Side-chain edits to a minibinder designed against Csm2

The starting design was a helical minibinder of 65 residues, modelled with its second and third helices lying against a mostly helical surface of the CRISPR system Cms protein Csm2 from Methanobrevibacter.

Target sequence: MSDINDVIGKINACGTLSEIPTKDFLDAETGYAHIVAKNSKKLNTTQLRKFFAALKKLEQKDTWDEIETEFYLLKPRMAVSVGRKNLPKPFYDVILAAMAKVDNVSDEEVIVKNFDIFVKFFEAIVAYHKYEEEVSKSQRRRY

Starting design: SSSRLEREMSAALRQVKDNFGDDAGKALEYFIDDFKETTAGESTDSAVSLFRLHFAAFVEALEAQ

Computed backbone of the complex, before any changes:
């Protein structure tokens, strides 16, 4: 739990998402995405993939005008999943912190770049969540 | 006025708690906390319009499950 709060703190400290180095987000050992995946208790794979699929559809759009409304509507949809205990609150909090750093600038090209970075962050969380599940299965087979 | 937005939010909270229960009400509170922060610079008319749109999506998600 404290590790997720540290990630939130790092995200809150940046000016906008494109300022955070890719290594800080995605690194297998020290990256925010792996930390979030490893430290999110009861993170539901089905819910993660549902929201990731929605983001991948938006990623196909060319302009912020085409993305913006559906991007914002993810927030109430995720809140419902939290209320139903299908997403943990700390995961919701880190995603909200990242989303706040997507459109906090006026330059649309930067906003779209930030959105692409946000999608890669989410994708990495999905991937590291799967990795952690596979590691757990391998460890259970020891003598 | 900002009291108009507060009346909309209070009515929405009562509706969700009554129709979907306390856990759904808490979820709406989490959403409202973020919504207020991110729309603090909006006009009252704009904030109310955005709230109604997001609340409709919130209710739709509740009813889908």

On binder helix 2, Tyr30 rested against target Val82 and Lys89, Phe31 met target Lys75 and Pro76, and Asp34 formed a salt bridge with Lys75 while touching target Leu96. On binder helix 3, His54, Phe58, Ala61 and Leu62 followed the target from Tyr72 to Arg84, and the terminal Gln65 also reached that arginine. All structures and binding outcomes described here were computed, and none was measured.

1. The first variant changed binder Phe31 to Val and Phe58 to Val. Phe31 had touched target Lys75 and Pro76, while Phe58 had covered Pro76, Ala79 and Val80. The variant ranked far worse than the starting design. It could not be placed reliably on the target, probably because two short, branched side chains could not fill the space left by the rings.

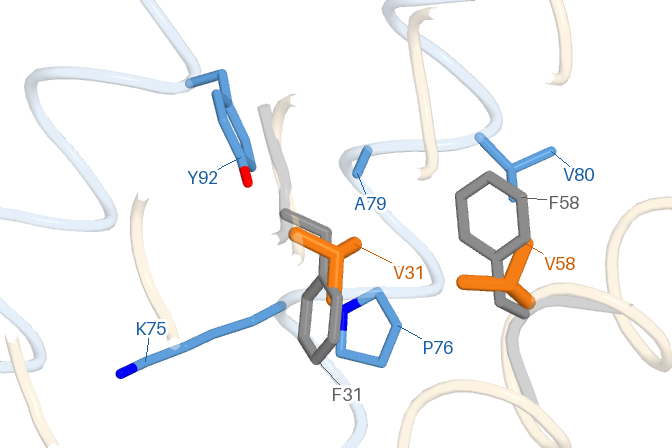
Phe31 to Val and Phe58 to Val near target Lys75, Pro76, Ala79 and Val80, with old side chains gray, new ones orange and target residues blue. These views use one predicted model apiece and draw its polar contacts as dashes; only those that persist from model to model count as bonds in the text.

2. Binder Ala27 to Leu was paired with Phe58 to Met. Ala27 had only grazed target Ala79, Val80 and Gly83, beside the patch under Phe58. Predicted affinity decreased sharply from that of the starting design, and no dependable binding mode emerged. Leucine may have crowded a narrow gap, or methionine may have been a poor substitute for the flat ring.

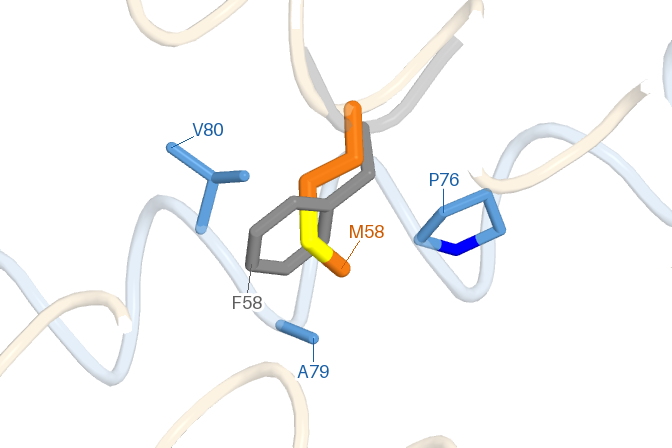
Phe58 to Met, overlaid on the earlier design's pose, with target Pro76, Ala79 and Val80.

3. Binder Leu62, which touched target Val80 and made a backbone hydrogen bond to Arg84, was changed to Val. In silico, this variant underperformed the starting design by a wide margin. Val62 kept both interactions, but binder Phe58 lost contact with target Ala79. Valine branches close to the backbone and suits helices less well, so it may have disturbed the seating of helix 3.

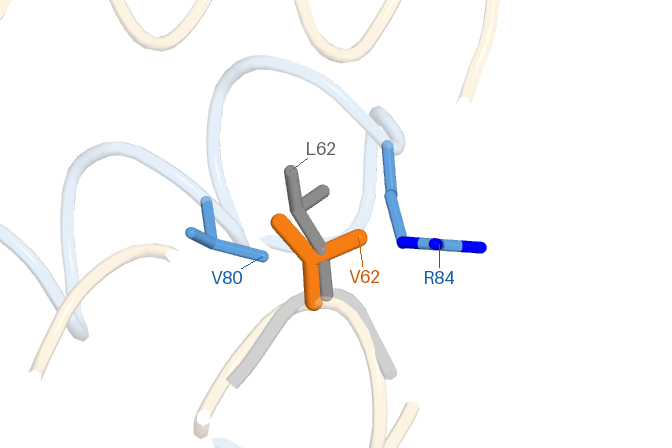
Leu62 to Val beside target Val80 and Arg84.

4. The edit Asp34 to Val replaced the binder residue that paired with target Lys75 and touched Leu96. The predicted effect was strongly negative, and the binder's placement became uncertain. Valine cannot form a salt bridge, which suggested that charge pairing mattered more here than added nonpolar surface near Leu96.

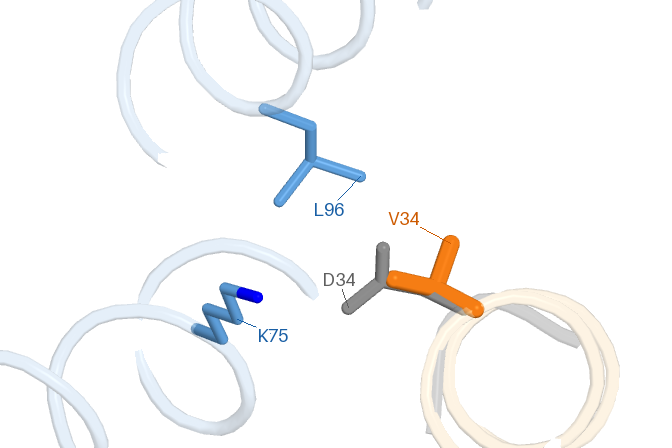
Asp34 to Val, overlaid on the earlier design's pose, with target Lys75 and Leu96.

5. This variant combined binder Tyr30 to Trp with His54 to Leu. Tyr30 had lain against target Val82 and Lys89, and His54 against Tyr72, Leu73 and Pro76. The pair ranked far worse than the starting design. Both new side chains kept the same partners, so the contacts did not explain the loss, and neither edit could be singled out.

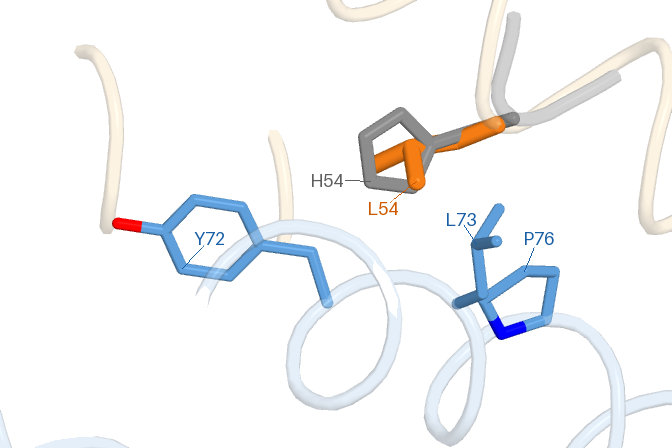
His54 to Leu among target Tyr72, Leu73 and Pro76.

6. Binder Tyr30 to Glu and Phe58 to Leu altered the residues facing target Val82 and Lys89, and target Pro76, Ala79 and Val80, respectively. A large decrease in predicted affinity followed, with no trustworthy arrangement of the complex. Any attraction between glutamate and Lys89 apparently failed to offset the removal of two aromatic rings.

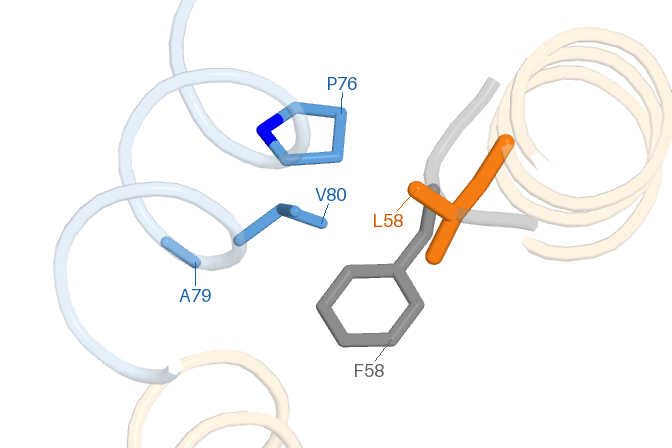
Phe58 to Leu, overlaid on the earlier design's pose, with target Pro76, Ala79 and Val80.

7. Binder Tyr30 to His was tried with Gln65 to Asn. The tyrosine had contacted target Val82 and Lys89, and the glutamine Arg84. The variant heavily underperformed the starting design in silico. Its position on the target was unresolved. The smaller, more polar histidine may have covered Val82 poorly, although the shortened terminal side chain could also have contributed.

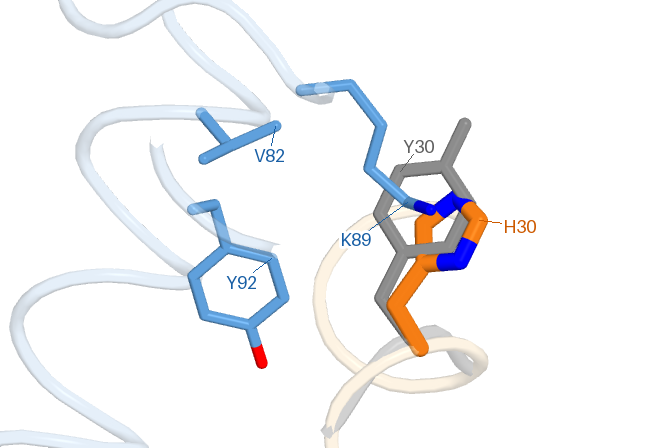
Tyr30 to His, overlaid on the earlier design's pose, with target Val82, Lys89 and Tyr92.

8. Binder Ala24, which had no consistent contact with the target, was changed to Val. Predicted affinity increased greatly, and this variant replaced the starting design as the running best. Val24 reached target Gly83, while binder Gln65 lost its contact with Arg84. Glycine leaves the backbone exposed, and the larger valine plausibly extended the interface over that surface.

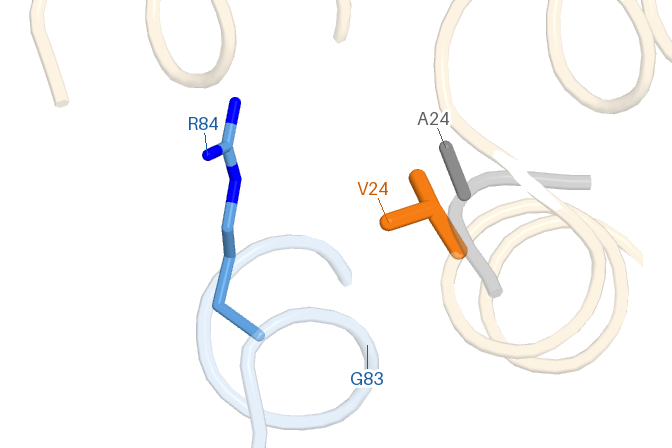
Ala24 to Val near target Gly83 and Arg84.

9. With Val24 carried forward, binder His54 was changed to Lys where it met target Tyr72, Leu73 and Pro76. The result ranked far worse than the running best, and no reliable pose was obtained. A flexible, positively charged side chain was probably ill suited to this largely nonpolar patch, especially with target Lys75 and Arg77 nearby.

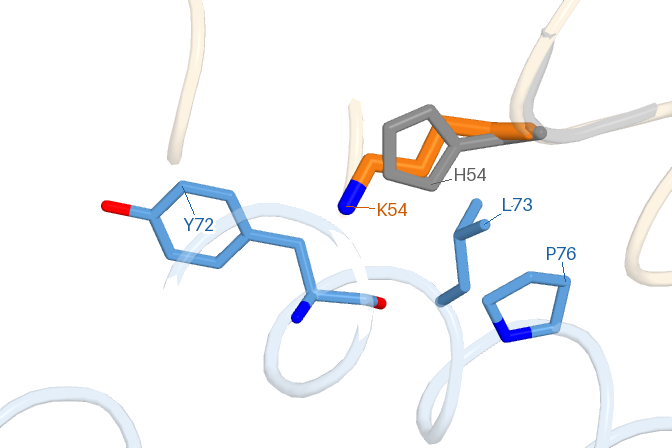
His54 to Lys, overlaid on the earlier design's pose, with target Tyr72, Leu73 and Pro76.

10. Binder Lys26 to Thr accompanied His54 to Phe. Lys26 had made no lasting target contact, whereas His54 had touched Tyr72, Leu73 and Pro76. Together the edits had a large negative predicted effect. Phe54 retained Tyr72 and Leu73 but lost Pro76, and Thr26 stayed off the interface. The lost contact or threonine's weak preference for helices could have been responsible.

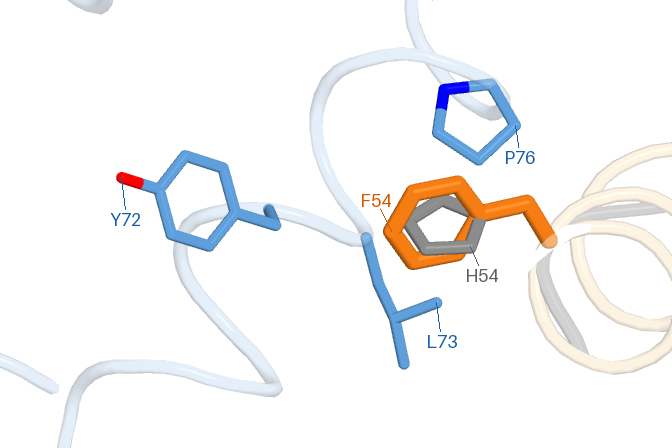
His54 to Phe beside target Tyr72, Leu73 and Pro76.

11. Binder His54 to Met was made alone, at the same patch of target Tyr72, Leu73 and Pro76. The variant underperformed the running best in silico. Met54 touched Tyr72, Lys75 and Pro76, leaving Leu73 to binder Ala57. The flexible chain seemed to fit the site differently, and perhaps less snugly than the histidine ring.

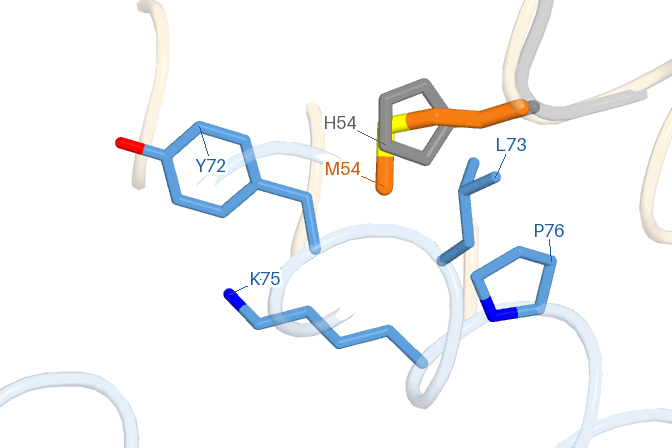
His54 to Met with target Tyr72, Leu73, Lys75 and Pro76.

12. The next variant joined binder Gly25 to Ala with Leu62 to Ala. Gly25 had no regular target partner, while Leu62 touched Val80 and made the backbone hydrogen bond to Arg84. It ranked better, and both edits entered the running best. Ala62 preserved both interactions, Ala25 remained outside the interface, and binder Val24 gained contact with target Arg84. Ala25 may have steadied helix 2, or Ala62 may have allowed a closer fit, but their shares were not separated.

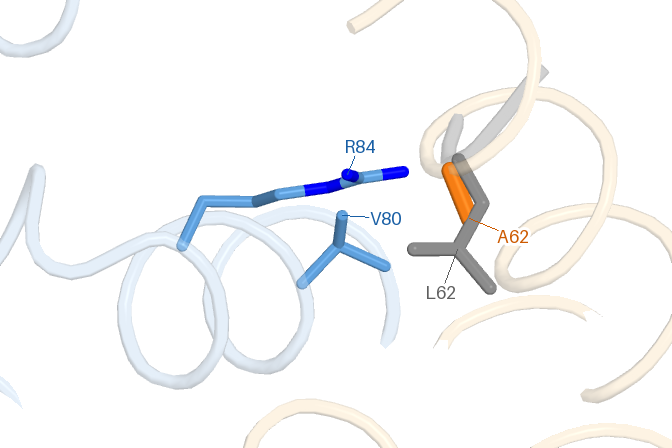
Leu62 to Ala beside target Val80 and Arg84.

13. Binder Ala62, lying against target Val80 and bonded through its backbone to Arg84, was then changed to Met. Predicted affinity decreased steeply relative to the running best. Met62 kept those interactions and also leaned on Arg84, while binder Val24 lost its contact there. The long side chain may have come between Val24 and the arginine.

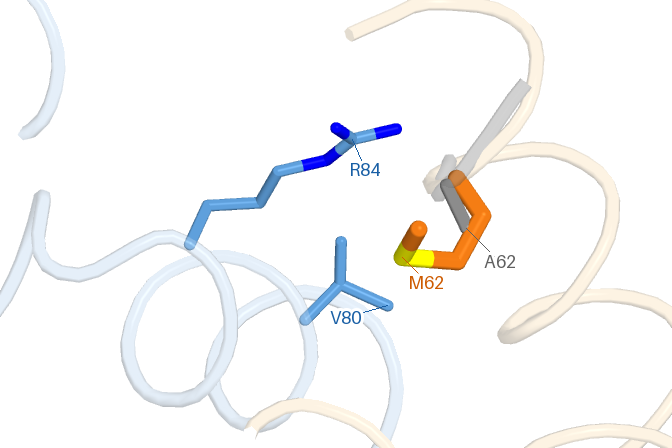
Ala62 to Met beside target Val80 and Arg84.

14. The edit Phe31 to Glu replaced the binder ring that rested on target Lys75 and Pro76. The variant ranked far worse than the running best and had no well-defined position on the target. Despite the neighboring positive charge, this site appeared to need nonpolar contact with the proline and the hydrocarbon portion of the lysine.

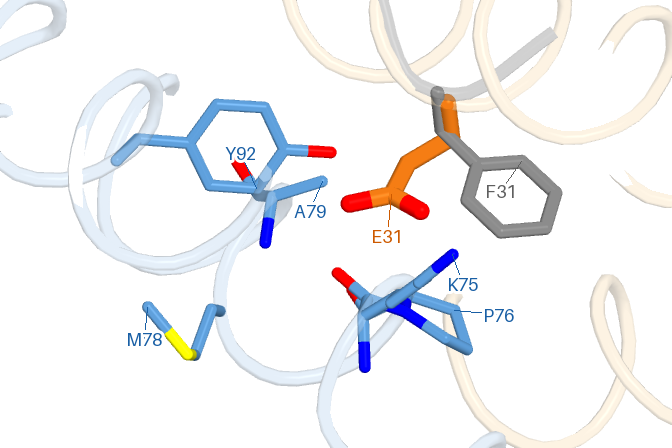
Phe31 to Glu, overlaid on the earlier design's pose, with target Lys75, Pro76, Met78, Ala79 and Tyr92.

15. Binder Gln15, on helix 1 and without a stable target contact, was changed to Glu. Predicted affinity was essentially unchanged, and the edit was not kept. Glu15 also stayed clear of the target, which probably explained why the added charge mattered little.

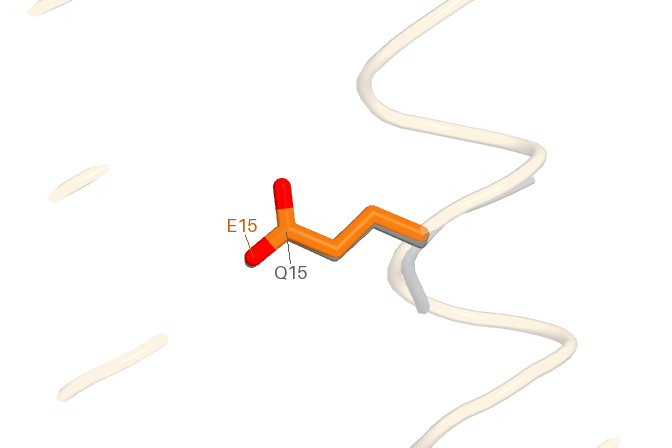
Gln15 to Glu, with no target residue close enough to be drawn.

16. Binder Ala27, in marginal contact with target Ala79 and Gly83, was changed to Gly. The predicted effect was positive, and the variant became the running best. Gly27 still only brushed those residues, but binder Ala57 gained contact with target Leu73, and Val24 lost contact with Gly83. Removing a methyl group may have let the helices settle differently, consistent with the tight gap suspected in variant 2.

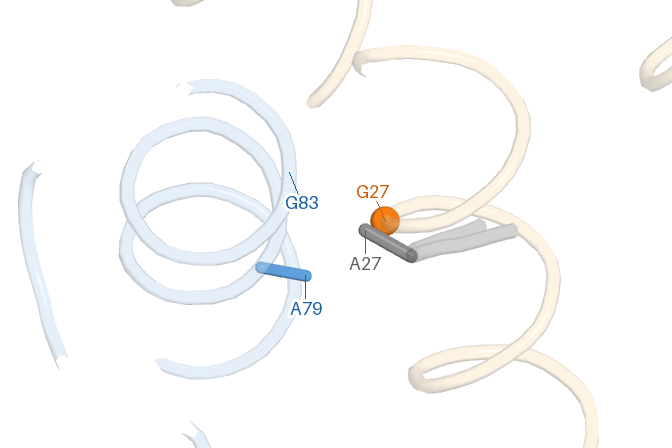
Ala27 to Gly opposite target Ala79 and Gly83.

17. Binder His54 to Phe was tested alone in the running best, where histidine touched target Leu73 and Pro76. The two designs ranked about equally, and histidine was retained. Phe54 kept both contacts and added Tyr72, while binder Ala57 lost Leu73, so the changes may have offset each other. The loss in variant 10 therefore probably involved Thr26 or the different surrounding sequence.

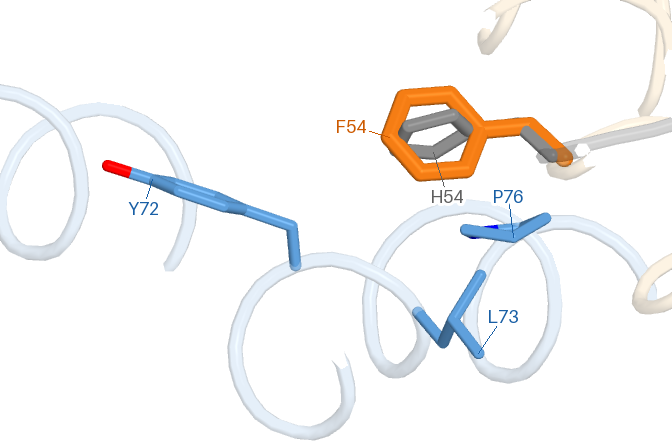
His54 to Phe among target Tyr72, Leu73 and Pro76.

18. Binder Val24, by now resting against target Arg84, was returned to Ala. The predicted effect was neutral, and Val24 stayed in the running best. Ala24 made only faint contact with Arg84, but binder Asp23 now lay against it and may have compensated. The advantage of valine in variant 8 thus seemed to depend on the rest of the design.

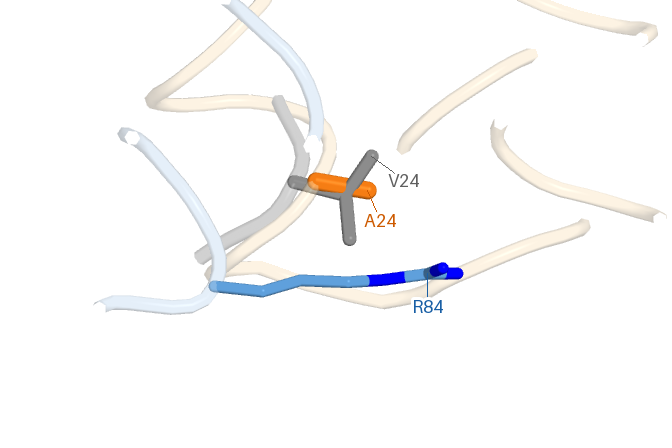
Val24 to Ala beside target Arg84.

The best design overall was variant 16, which carried Ala24 to Val, Gly25 to Ala, Ala27 to Gly and Leu62 to Ala. It ranked far better than the starting design, and its confidently predicted interface included a salt bridge between binder Asp23 and target Lys85.

Final design: SSSRLEREMSAALRQVKDNFGDDVAKGLEYFIDDFKETTAGESTDSAVSLFRLHFAAFVEAAEAQ

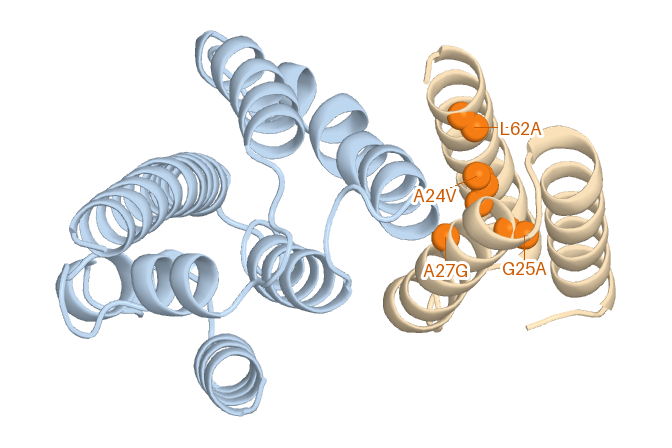
The final complex, with the target pale blue, the binder pale orange and the side chains that differ from the start shown as orange spheres.

Against this target, the predictions favored an aromatic center, with binder Phe31 and Phe58 covering target Lys75, Pro76, Ala79 and Val80, and Tyr30 lying on Val82 and Lys89. The evidence for Tyr30 and Phe58 came only from paired edits. They also favored an acidic side chain at binder position 34 to pair with target Lys75, and a flat ring at position 54 over Leu73 and Pro76, either histidine or, in the final sequence, phenylalanine.

Around that center, the predictions favored small binder residues: glycine at 27 opposite target Ala79 and Gly83, and alanine at 62 against Val80, introduced together with alanine at 25. Valine and alanine ultimately served about equally at 24. The predictions argued against giving up the central rings, replacing Asp34 with a nonpolar residue, and placing glutamate at 31, lysine or methionine at 54, or valine or methionine at 62.